# Meeting a glycine turn, a basic patch and one exposed tryptophan

The target is a phosphoribosyltransferase from Pseudomonadaceae, and the site on it asks for several kinds of chemistry at once. One loop, Gly30 to Gly32, offers backbone but no side chains to grip. Around it lie positive charges: Lys34, Lys46, Arg48, Lys92 and Arg137. Further along, acidic Glu205 sits beside a greasy patch formed by Leu206, Trp209 and Leu210. A small helical binder of 94 residues has to satisfy all of these together.

Every structure and every binding effect described here is a computed prediction; nothing has been measured.

Target sequence: MTRPIQLDNDSYRYLDDGDYCYHFLEYTSGGGFKISQGNQQILNLKKRPTSSENELYYKRKAIEFWGDLLSAELNLTASALNSTFMPMPCSKPIGHQDYDDRMLKVLRRMARNTPQLDIRELLLQDRARTSQHEGERLSPEQIASYMSVNQAALVLPIKENLVVVDDVITMGASFKAAKILVERAGIRTQVVGLFLAKTIWPPSELDDWLAAL

Starting binder sequence: MSEPLTNTALLGLLFPGLREQIAGMSDAEKRAAFDANMAAQRGKTNEERLAEVRRRYPQLTDENIAEIAEGVSIILNLDEDTGDDLYDAYIGRR

The two are predicted to dock like this:
């Protein structure tokens, strides 16, 4: 078993030959909670911070699951020497009622036994992104316009690899937005995308489910 | 039972005929119709939702209905980003 697994960039609208992106599990779009461990743990991770205490319990368990998976599958001793990890920010700014620091918490859980790991909130969400009424997907440049580089996080030099960690990759737009912002800030290190899951498409609909009864 | 109930199949149970209704609409109109149907479901009790499903699909067992009830609770409480993903899956957009 070879985890993390490298993405096939040709399958992603916004990735190109210079992008190095990896994932661990799969998230079936529209598949729901029970279809896989990946779906279960991604859906629990993404529960709203304002959810009931019962749901927040499962959100915390998902943070533990993903942090422990990362800790088990990565060489953290080597990473501490050559890598800076950064979480992809959520779509809401700090102070918003739906602000969610889940990816930072996953990284902190990953590092619980390797406290020397370099983890920084290098990107900040400046404005809330919401669903467009027209349903159009945002380009990397549009996504980047909602974010900025956290200058306080640049006091110490970024290490040889900058590892951008996010929950799910669909077409790569958010990763490219991060790469745009990092490059504009003058950071020239290798940028690596690391995704808890890649999106795969659902194979079944209502008629398929009814036929299987 | 070999097939788990997907969220898109669950939407099929809750929104009979919606895909046909929105065929040919603009992206914005499809989203508005989807959101209106979600809001209508949020305005019902679980008993109302499940009774409608039982009437439409009398072959469903009590075990099937329990699975549906759990799924409905989940999809009516998704965060905005996950809800957007479900909409995209429902209309077949990659």
């Amino acid at each position: 078993m070879t985890r993390p697994i490298q993405l096939d960039n040709d399958s992603y609208r916004y990735l190109d030959d210079g992008d190095y992106c990896y994932h661990f599990l799969e998230y079936t779009s529209g598949g729901g909670f029970k279809i896989s461990q990946g779906n279960q743990q991604i859906l629990n991770l993404k529960k709203r911070p304002t959810s009931s205490e019962n749901e927040l319990y499962y959100k915390r368990k998902a943070i533990e699951f993903w942090g422990d998976l990362l800790s088990a599958e990565l060489n953290l001793t080597a990473s501490a020497l050559n890598s800076t990890f950064m979480p992809m920010p959520c779509s809401k700014p700090i102070g918003h009622q739906d602000y969610d620091d889940r990816m930072l918490k996953v990284l902190r859980r990953m590092a619980r036994n390797t406290p020397q790991l370099d983890i920084r909130e290098l990107l900040l969400q400046d404005r809330a992104r919401t669903s467009q009424h027209e349903g159009e997907r945002l380009s990397p440049e549009q996504i980047a316009s909602y974010m900025s580089v956290n200058q306080a996080a640049l006091v110490l030099p970024i290490k040889e690899n900058l590892v951008v960690v996010d929950d799910v990759i669909t077409m790569g737009a958010s990763f490219k937005a991060a790469k745009i912002l990092v490059e504009r800030a003058g950071i020239r290190t290798q940028v690596v995308g690391l995704f808890l899951a890649k999106t795969i498409w659902p194979p079944s609909e209502l008629d398929d489910w009814l036929a299987a009864l | 039972m070999s097939e788990p109930l997907t969220n898109t199949a669950l939407l099929g149970l809750l929104f009979p005929g919606l895909r046909e209704q929105i065929a040919g609409m603009s992206d914005a109109e499809k989203r508005a119709a989807f959101d209106a149907n979600m809001a209508a479901q949020r305005g019902k009790t679980n008993e109302e939702r499940l009774a409608e499903v039982r009437r439409r699909y009398p072959q469903l067992t009590d075990e099937n209905i329990a699975e549906i009830a759990e799924g409905v609770s989940i999809i009516l409480n998704l965060d905005e980003d996950t809800g957007d993903d479900l909409y995209d899956a429902y209309i077949g957009r990659r």

The starting binder is the first working design. A mutation is carried forward only if its mutant is predicted to beat the working design.

## The last helix and the C-terminal tail

Does the Arg94→Trp mutant retain less affinity for the target than the working design? Yes, it is predicted to retain less. Arg94 lies in the binder's C-terminal tail, where it packs against the target's Trp201 and its backbone hydrogen-bonds to the target's Arg137. Trp94 keeps the packing but loses the hydrogen bond. New contacts elsewhere, including a salt bridge from Asp79 to the target's Lys46, don't make up the difference. Perhaps the ring's bulk disturbs the tail. Arg94 stays.

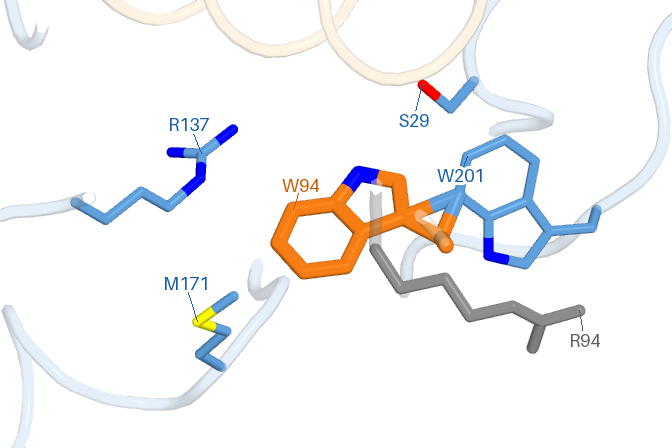
Close-up of Arg94→Trp, with the old side chain in gray, the new one in orange and the target's Ser29, Arg137, Met171 and Trp201 in blue. Dashes in these pictures mark polar contacts in a single prediction; the text goes by what most predictions agree on, which may be fewer bonds.

Is Leu86→Arg likely to strengthen binding? No, it probably weakens it, and by a large margin. Leu86, in the last helix, makes only slight contact with the target's Gly30, and the model can't place Arg86 with any confidence. So little contact can't explain so large a predicted loss. One possibility is that a long, charged side chain is poorly tolerated where a greasy one sat. Leu86 stays.

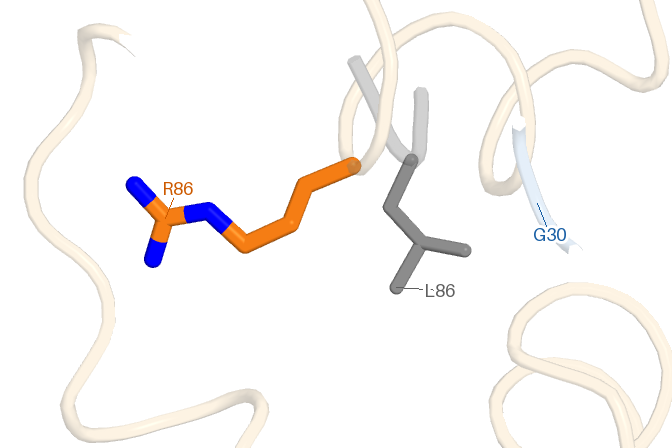
Close-up of Leu86→Arg beside the target's Gly30.

## Charges facing charges: positions 19, 80 and 84

Would pairing Arg19→Pro with Glu80→Asp hurt the interaction with the target? Yes, the prediction is a severe loss. Arg19, in the second helix, forms a salt bridge with the target's Glu205, and Pro19 reaches nothing. Glu80, at the start of the last helix, bridges to Lys92, packs on Thr130 and hydrogen-bonds through its side chain to the backbone of Ser131. The shorter Asp80 holds Lys92 and adds Arg48, but gives up the other two contacts. Proline also tends to disrupt helices, though the pair can't show which mutation costs more. The working design is unchanged.

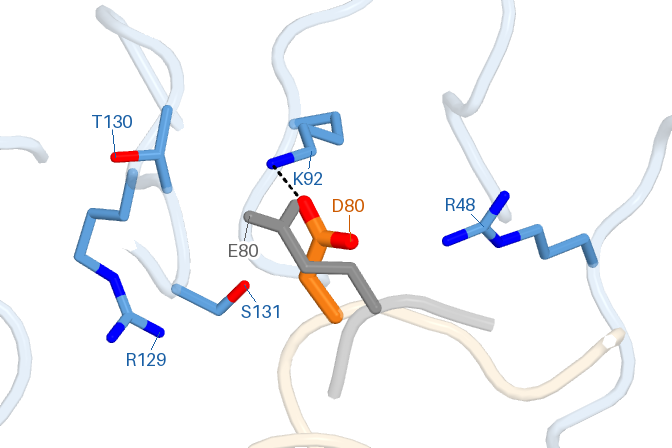
Close-up of Glu80→Asp with the target's Arg48, Lys92, Arg129, Thr130 and Ser131.

What happens to affinity for the target when Arg19→Glu is introduced alone? It is predicted to fall. The salt bridge to the target's Glu205 disappears, and Glu19 finds no steady partner. The likely reason is simple: a negative side chain now faces a negative residue. Asn7 gains contact with the target's Gly31, but that doesn't rescue the mutant, and Arg19 remains.

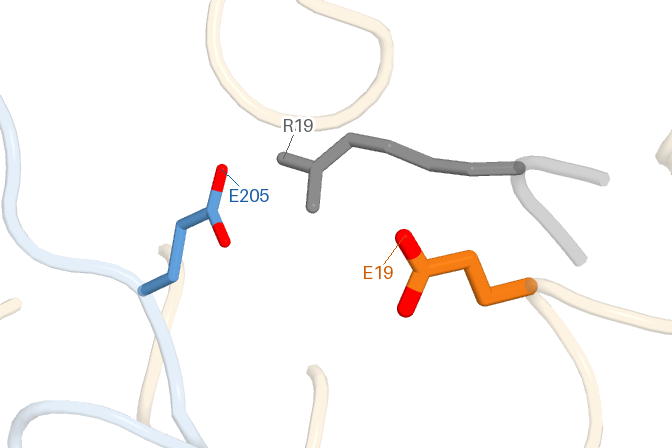
Close-up of Arg19→Glu near the target's Glu205.

Does the Asp84→Gln mutant hold less affinity than the working design? Yes, far less, according to the prediction. Asp84 sits in the last helix and hydrogen-bonds to the target's Ser131. Gln84 is still polar, yet its modelled position can't be trusted. Glutamine is longer than aspartate and has no charge, and losing that negative charge near a basic stretch of the target may be what matters. Asp84 is kept.

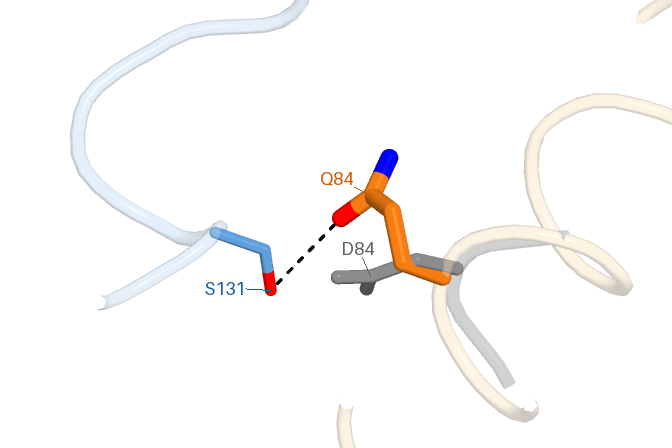
Close-up of Asp84→Gln at the target's Ser131.

Are Leu13→Met and Arg19→Phe, made together, likely to strengthen binding? No, they probably weaken it greatly. Leu13, in the first helix, packs on the target's Leu206, while Arg19 holds Glu205. Neither replacement settles into a reliable position. Phenylalanine can't form a salt bridge, which plausibly contributes, but the share owed to Met13 is unknown. Both original residues stay.

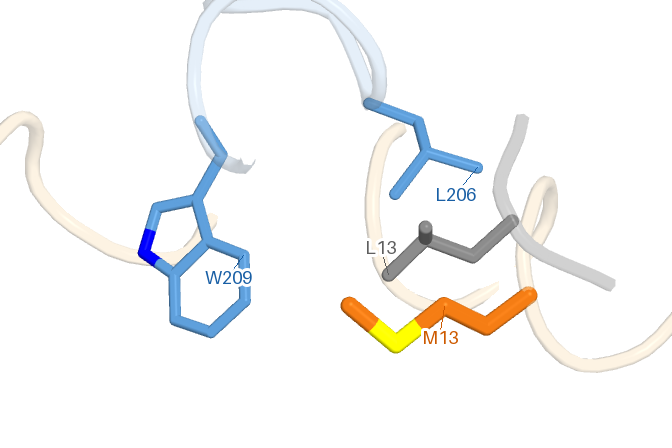
Close-up of Leu13→Met beside the target's Leu206 and Trp209.

Is Glu80→Asn likely to harm the interaction? Yes, the expected harm is large. Asn80 only grazes the target's Arg48 and Lys92, where Glu80 had a salt bridge to Lys92, packing on Thr130 and a hydrogen bond to the backbone of Ser131. Asparagine is neutral and shorter, so it probably can't replace that set of contacts. Nearby, Asp84 also loses its hydrogen bond to Ser131. Glu80 remains in the working design.

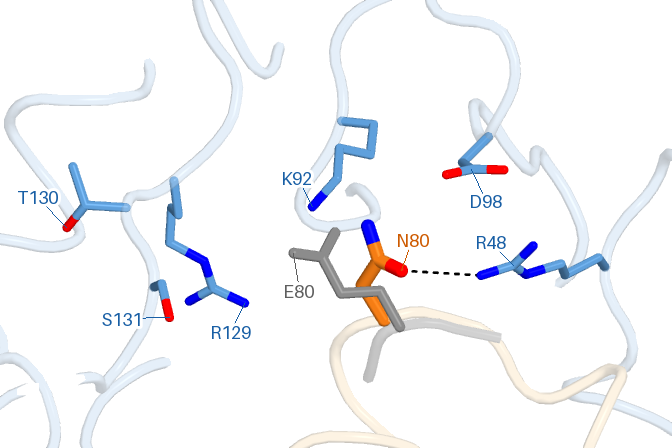
Close-up of Glu80→Asn with the target's Arg48, Lys92, Asp98, Arg129, Thr130 and Ser131.

## Around the target's serines, Ser29 and Ser131

What does Ala89→His do to affinity for the target? The prediction is that affinity falls. Ala89, near the end of the last helix, packs on the target's Ser29. His89 appears to do more: it hydrogen-bonds to Ser29 and packs on Ser29, Gly30 and Trp201. Meanwhile Glu3 loses Ala212, Asn7 loses Gly32 and Thr8 loses its packing on Gly30. The larger side chain may gain its own contacts at its neighbors' expense. Ala89 stays.

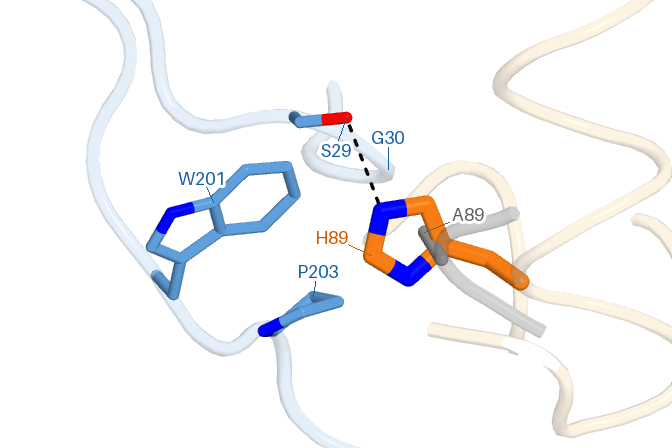
Close-up of Ala89→His with the target's Ser29, Gly30, Trp201 and Pro203.

Does a mutant carrying both Arg31→Glu and Leu78→Ala retain less affinity than the working design? Yes, it is expected to retain less. Arg31, in the third helix, has only slight contact with the target's Ser131, and Glu31 has none that lasts. Leu78, in a loop, brushes Leu43 and Arg48; Ala78 brushes Lys46 and Arg48. Reversing the charge at 31 may be unhelpful beside a target stretch containing Glu134 and Glu136, but the two mutations can't be separated. Neither is carried forward.

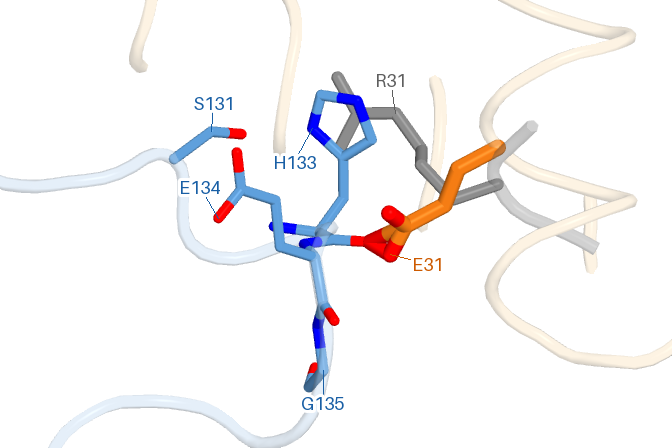
Close-up of Arg31→Glu near the target's Ser131, His133, Glu134 and Gly135.

Is Asp84→Pro likely to strengthen binding? No, it probably weakens it sharply. The working design still has Asp84 hydrogen-bonded to the target's Ser131, and the model offers no dependable placement for Pro84. Proline's side chain has neither a charge nor a hydrogen-bonding group, and it suits the middle of a helix badly. Asp84 stays in place.

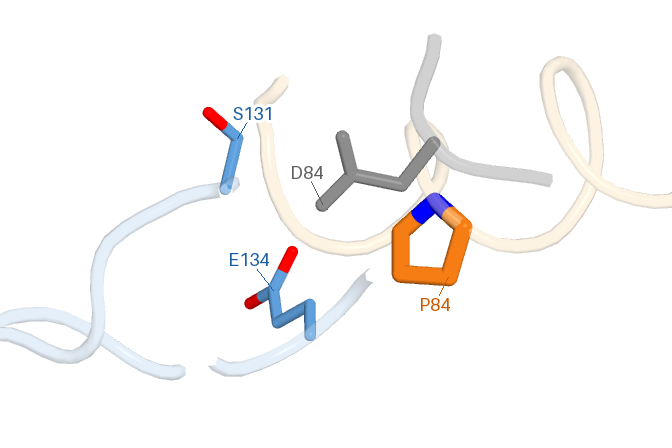
Close-up of Asp84→Pro with the target's Ser131 and Glu134.

## Lys34, Ser29 again, and the greasy patch

Does Glu70→Arg hurt the interaction with the target? No, the predicted interaction stays about the same. Glu70, in the fifth helix, forms a salt bridge with the target's Lys34. Arg70 gives that up and packs on Phe33 instead. Asn7 shifts too, trading Gly32 for packing and a side-chain hydrogen bond at Gly31. The new contacts may roughly offset the lost charge pair. With no predicted gain, Glu70 remains.

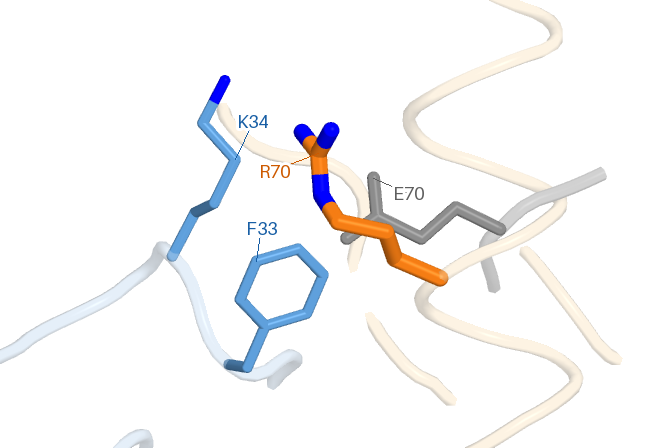
Close-up of Glu70→Arg with the target's Phe33 and Lys34.

What happens to affinity when Ala28→Lys and Ala89→Thr enter the binder together? It is predicted to fall. Position 28, in the third helix, has no steady target contact with either residue. At 89, packing on the target's Ser29 gives way to a hydrogen bond with the same residue. Ile74 and Asn77 even gain contacts elsewhere, so the contacts don't explain the loss, and neither mutation can be singled out. Both alanines stay.

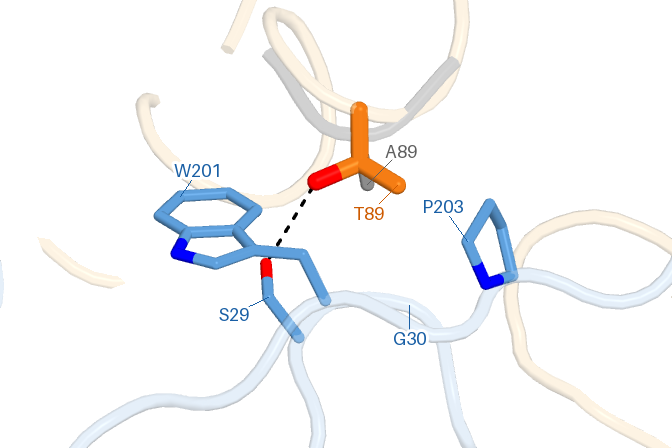
Close-up of Ala89→Thr with the target's Ser29, Gly30, Trp201 and Pro203.

Does the Leu60→Phe mutant keep less affinity than the working design? Yes, the prediction says less. Leu60, in a loop, packs on the target's Trp209. Phe60 also touches Leu210 and Leu213, a broader greasy contact. At the same time, Glu80 loses its hydrogen bond to the backbone of Ser131, and the backbone of Arg94 loses its bond to Arg137. The bulkier ring may fit less comfortably despite touching more. Leu60 is retained.

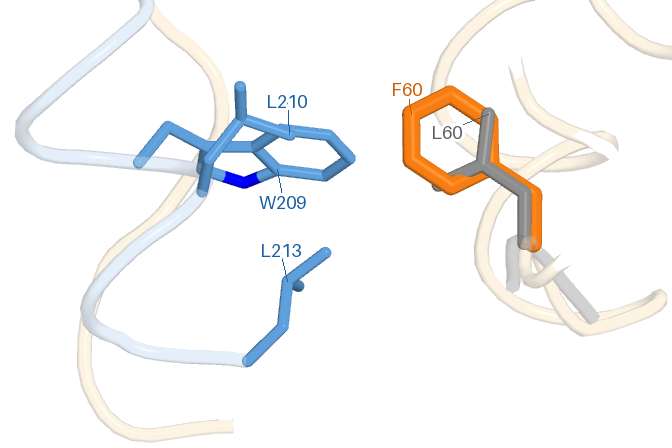
Close-up of Leu60→Phe against the target's Trp209, Leu210 and Leu213.

## The glycine turn and Arg48

Is Thr8→Ala likely to strengthen binding? No, it probably weakens it by a wide margin. Thr8 begins the first helix. It pairs backbone to backbone with the target's Gly30, packs there, and uses its side chain to hydrogen-bond to the backbone of Ser204. Ala8 has no confidently modelled position. Alanine lacks the polar group needed for that side-chain bond, a plausible part of the cost. Thr8 stays.

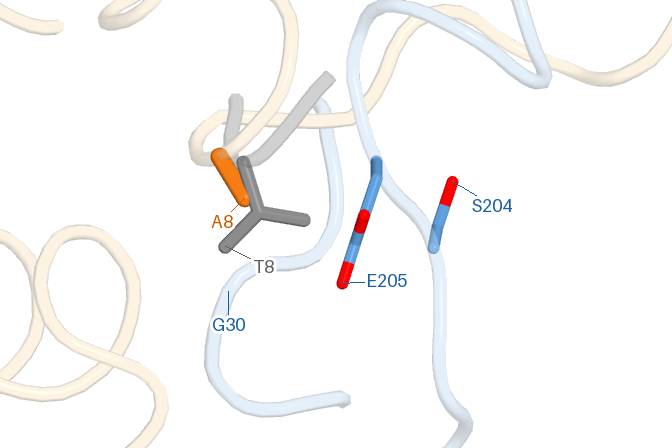
Close-up of Thr8→Ala with the target's Gly30, Ser204 and Glu205.

Would Asn77→Asp hurt the interaction with the target? No, it should actually help. Asn77, at the end of the fifth helix, barely meets the target's Arg48. Asp77 forms a salt bridge with it, and its backbone adds a hydrogen bond. The likely benefit is a negative charge placed opposite a positive one. This mutant becomes the working design, and Asp77 is carried forward.

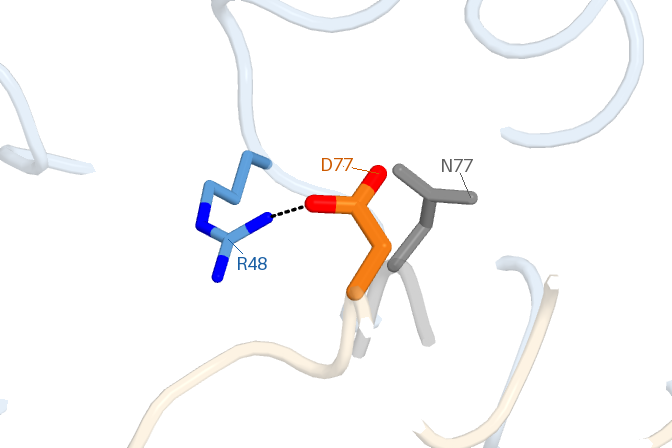
Close-up of Asn77→Asp beside the target's Arg48.

What happens to affinity when Arg19→Glu and Leu78→His are added to this new working design? It is predicted to fall steeply. Glu19 again loses the salt bridge to the target's Glu205. At 78, the backbone hydrogen bond to Arg48 is gone, and His78 merely brushes that residue. Asp77 loses its backbone bond to Arg48 as well. Like charges at 19 probably contribute, but the effect of His78 can't be isolated. The version with Asp77, Arg19 and Leu78 stands.

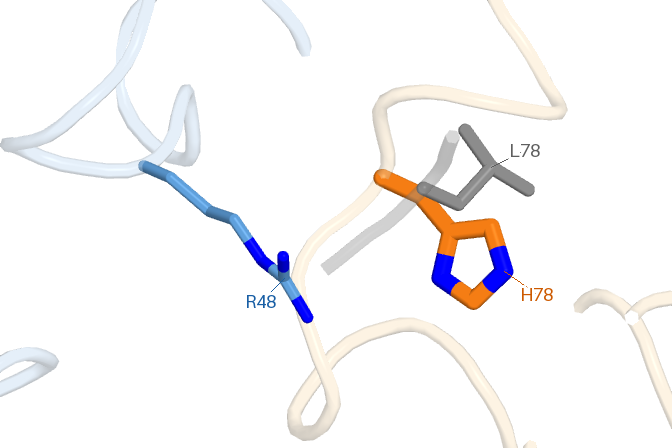
Close-up of Leu78→His near the target's Arg48.

Does combining Asn7→Phe with Thr8→Asn leave the binder with less affinity than the working design? No, it is predicted to hold much more. Both residues open the first helix, and both keep their backbone pairing with the target's Gly30. Phe7 still packs on Gly30 and adds Gly32 and Leu43. Asn8 trades the side-chain bond to Ser204's backbone for a hydrogen bond to Glu205, while packing on Glu205 and Pro203. Extra greasy contact and a retained polar group plausibly help, though the two can't be credited separately. Both mutations join Asp77 in the working design.

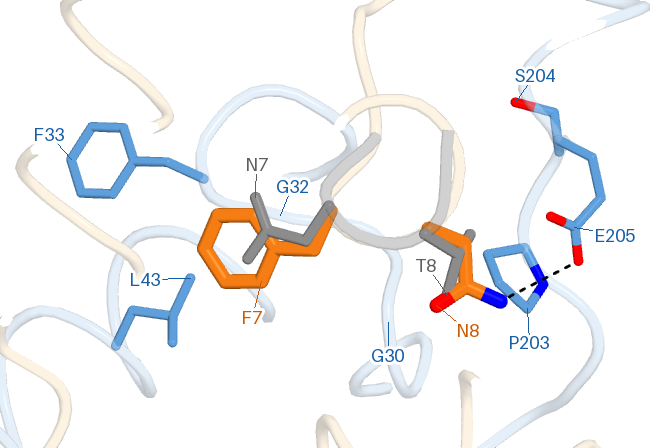
Close-up of Asn7→Phe and Thr8→Asn with the target's Gly30, Gly32, Phe33, Leu43, Pro203, Ser204 and Glu205.

## Trp209 and the Ser131 loop

Are Glu67→Trp and Asp84→Glu likely to strengthen binding together? No, the pair is probably neutral. Glu67, in the fifth helix, barely reaches the target's Lys34 and Trp209; Trp67 packs on Trp209. Asp84 now packs on Ser131 and Gln132 and bonds to Gln132's backbone, while Glu84 hydrogen-bonds to Ser131's side chain and backbone. Glu84 keeps the negative charge, which may be why the change is tolerated, but opposing effects from the two mutations could also cancel. The working design stays as it is.

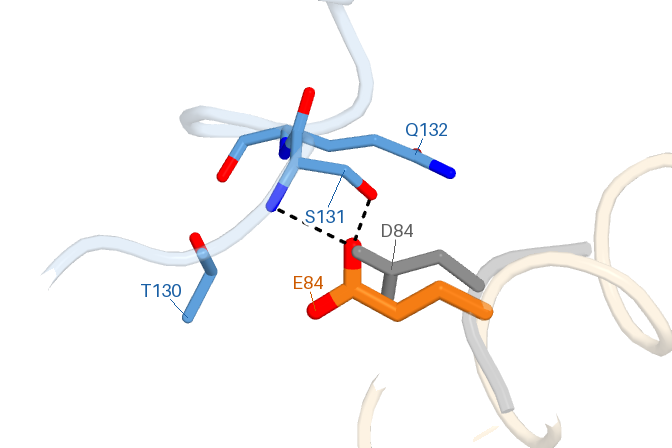
Close-up of Asp84→Glu with the target's Thr130, Ser131 and Gln132.

The best design overall is therefore the starting binder with Asn77→Asp, Asn7→Phe and Thr8→Asn. Its predicted binding is far better than the start's.

Final binder sequence: MSEPLTFNALLGLLFPGLREQIAGMSDAEKRAAFDANMAAQRGKTNEERLAEVRRRYPQLTDENIAEIAEGVSIILDLDEDTGDDLYDAYIGRR

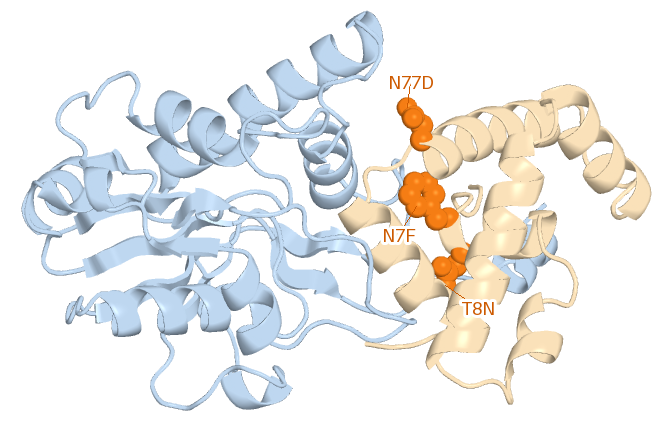
The whole final complex, with the target in pale blue, the binder in pale orange and the side chains that differ from the start shown as orange spheres.

## What this target wants from a binder

The predictions favor matching charge to charge. Position 19 wants a positive side chain for the target's Glu205: glutamate alone weakens predicted binding, and proline and phenylalanine appear only in losing pairs. Opposite the basic residues, position 80 favors glutamate over asparagine, with aspartate untested alone. Position 77 prefers aspartate to asparagine. Position 84 favors an acid: glutamine and proline both fare far worse, while glutamate looks tolerable in its one paired test. Position 70 is more forgiving.

At the glycine turn, the favored start to the first helix keeps its backbone pairing with Gly30, with an aromatic residue at 7 and a polar one at 8. Alanine at 8 is strongly disfavored, but the gains from Phe7 and Asn8 are known only as a pair.

Elsewhere, more contact doesn't guarantee a better prediction. Position 60 prefers leucine to phenylalanine against Trp209, position 94 prefers arginine to tryptophan, and position 89 prefers alanine to histidine, with threonine unresolved. Leucine at 86 is best left alone, even though its contacts don't say why. The things to avoid are like charges facing each other, lost acids beside the basic patch, and bulk that costs neighboring contacts.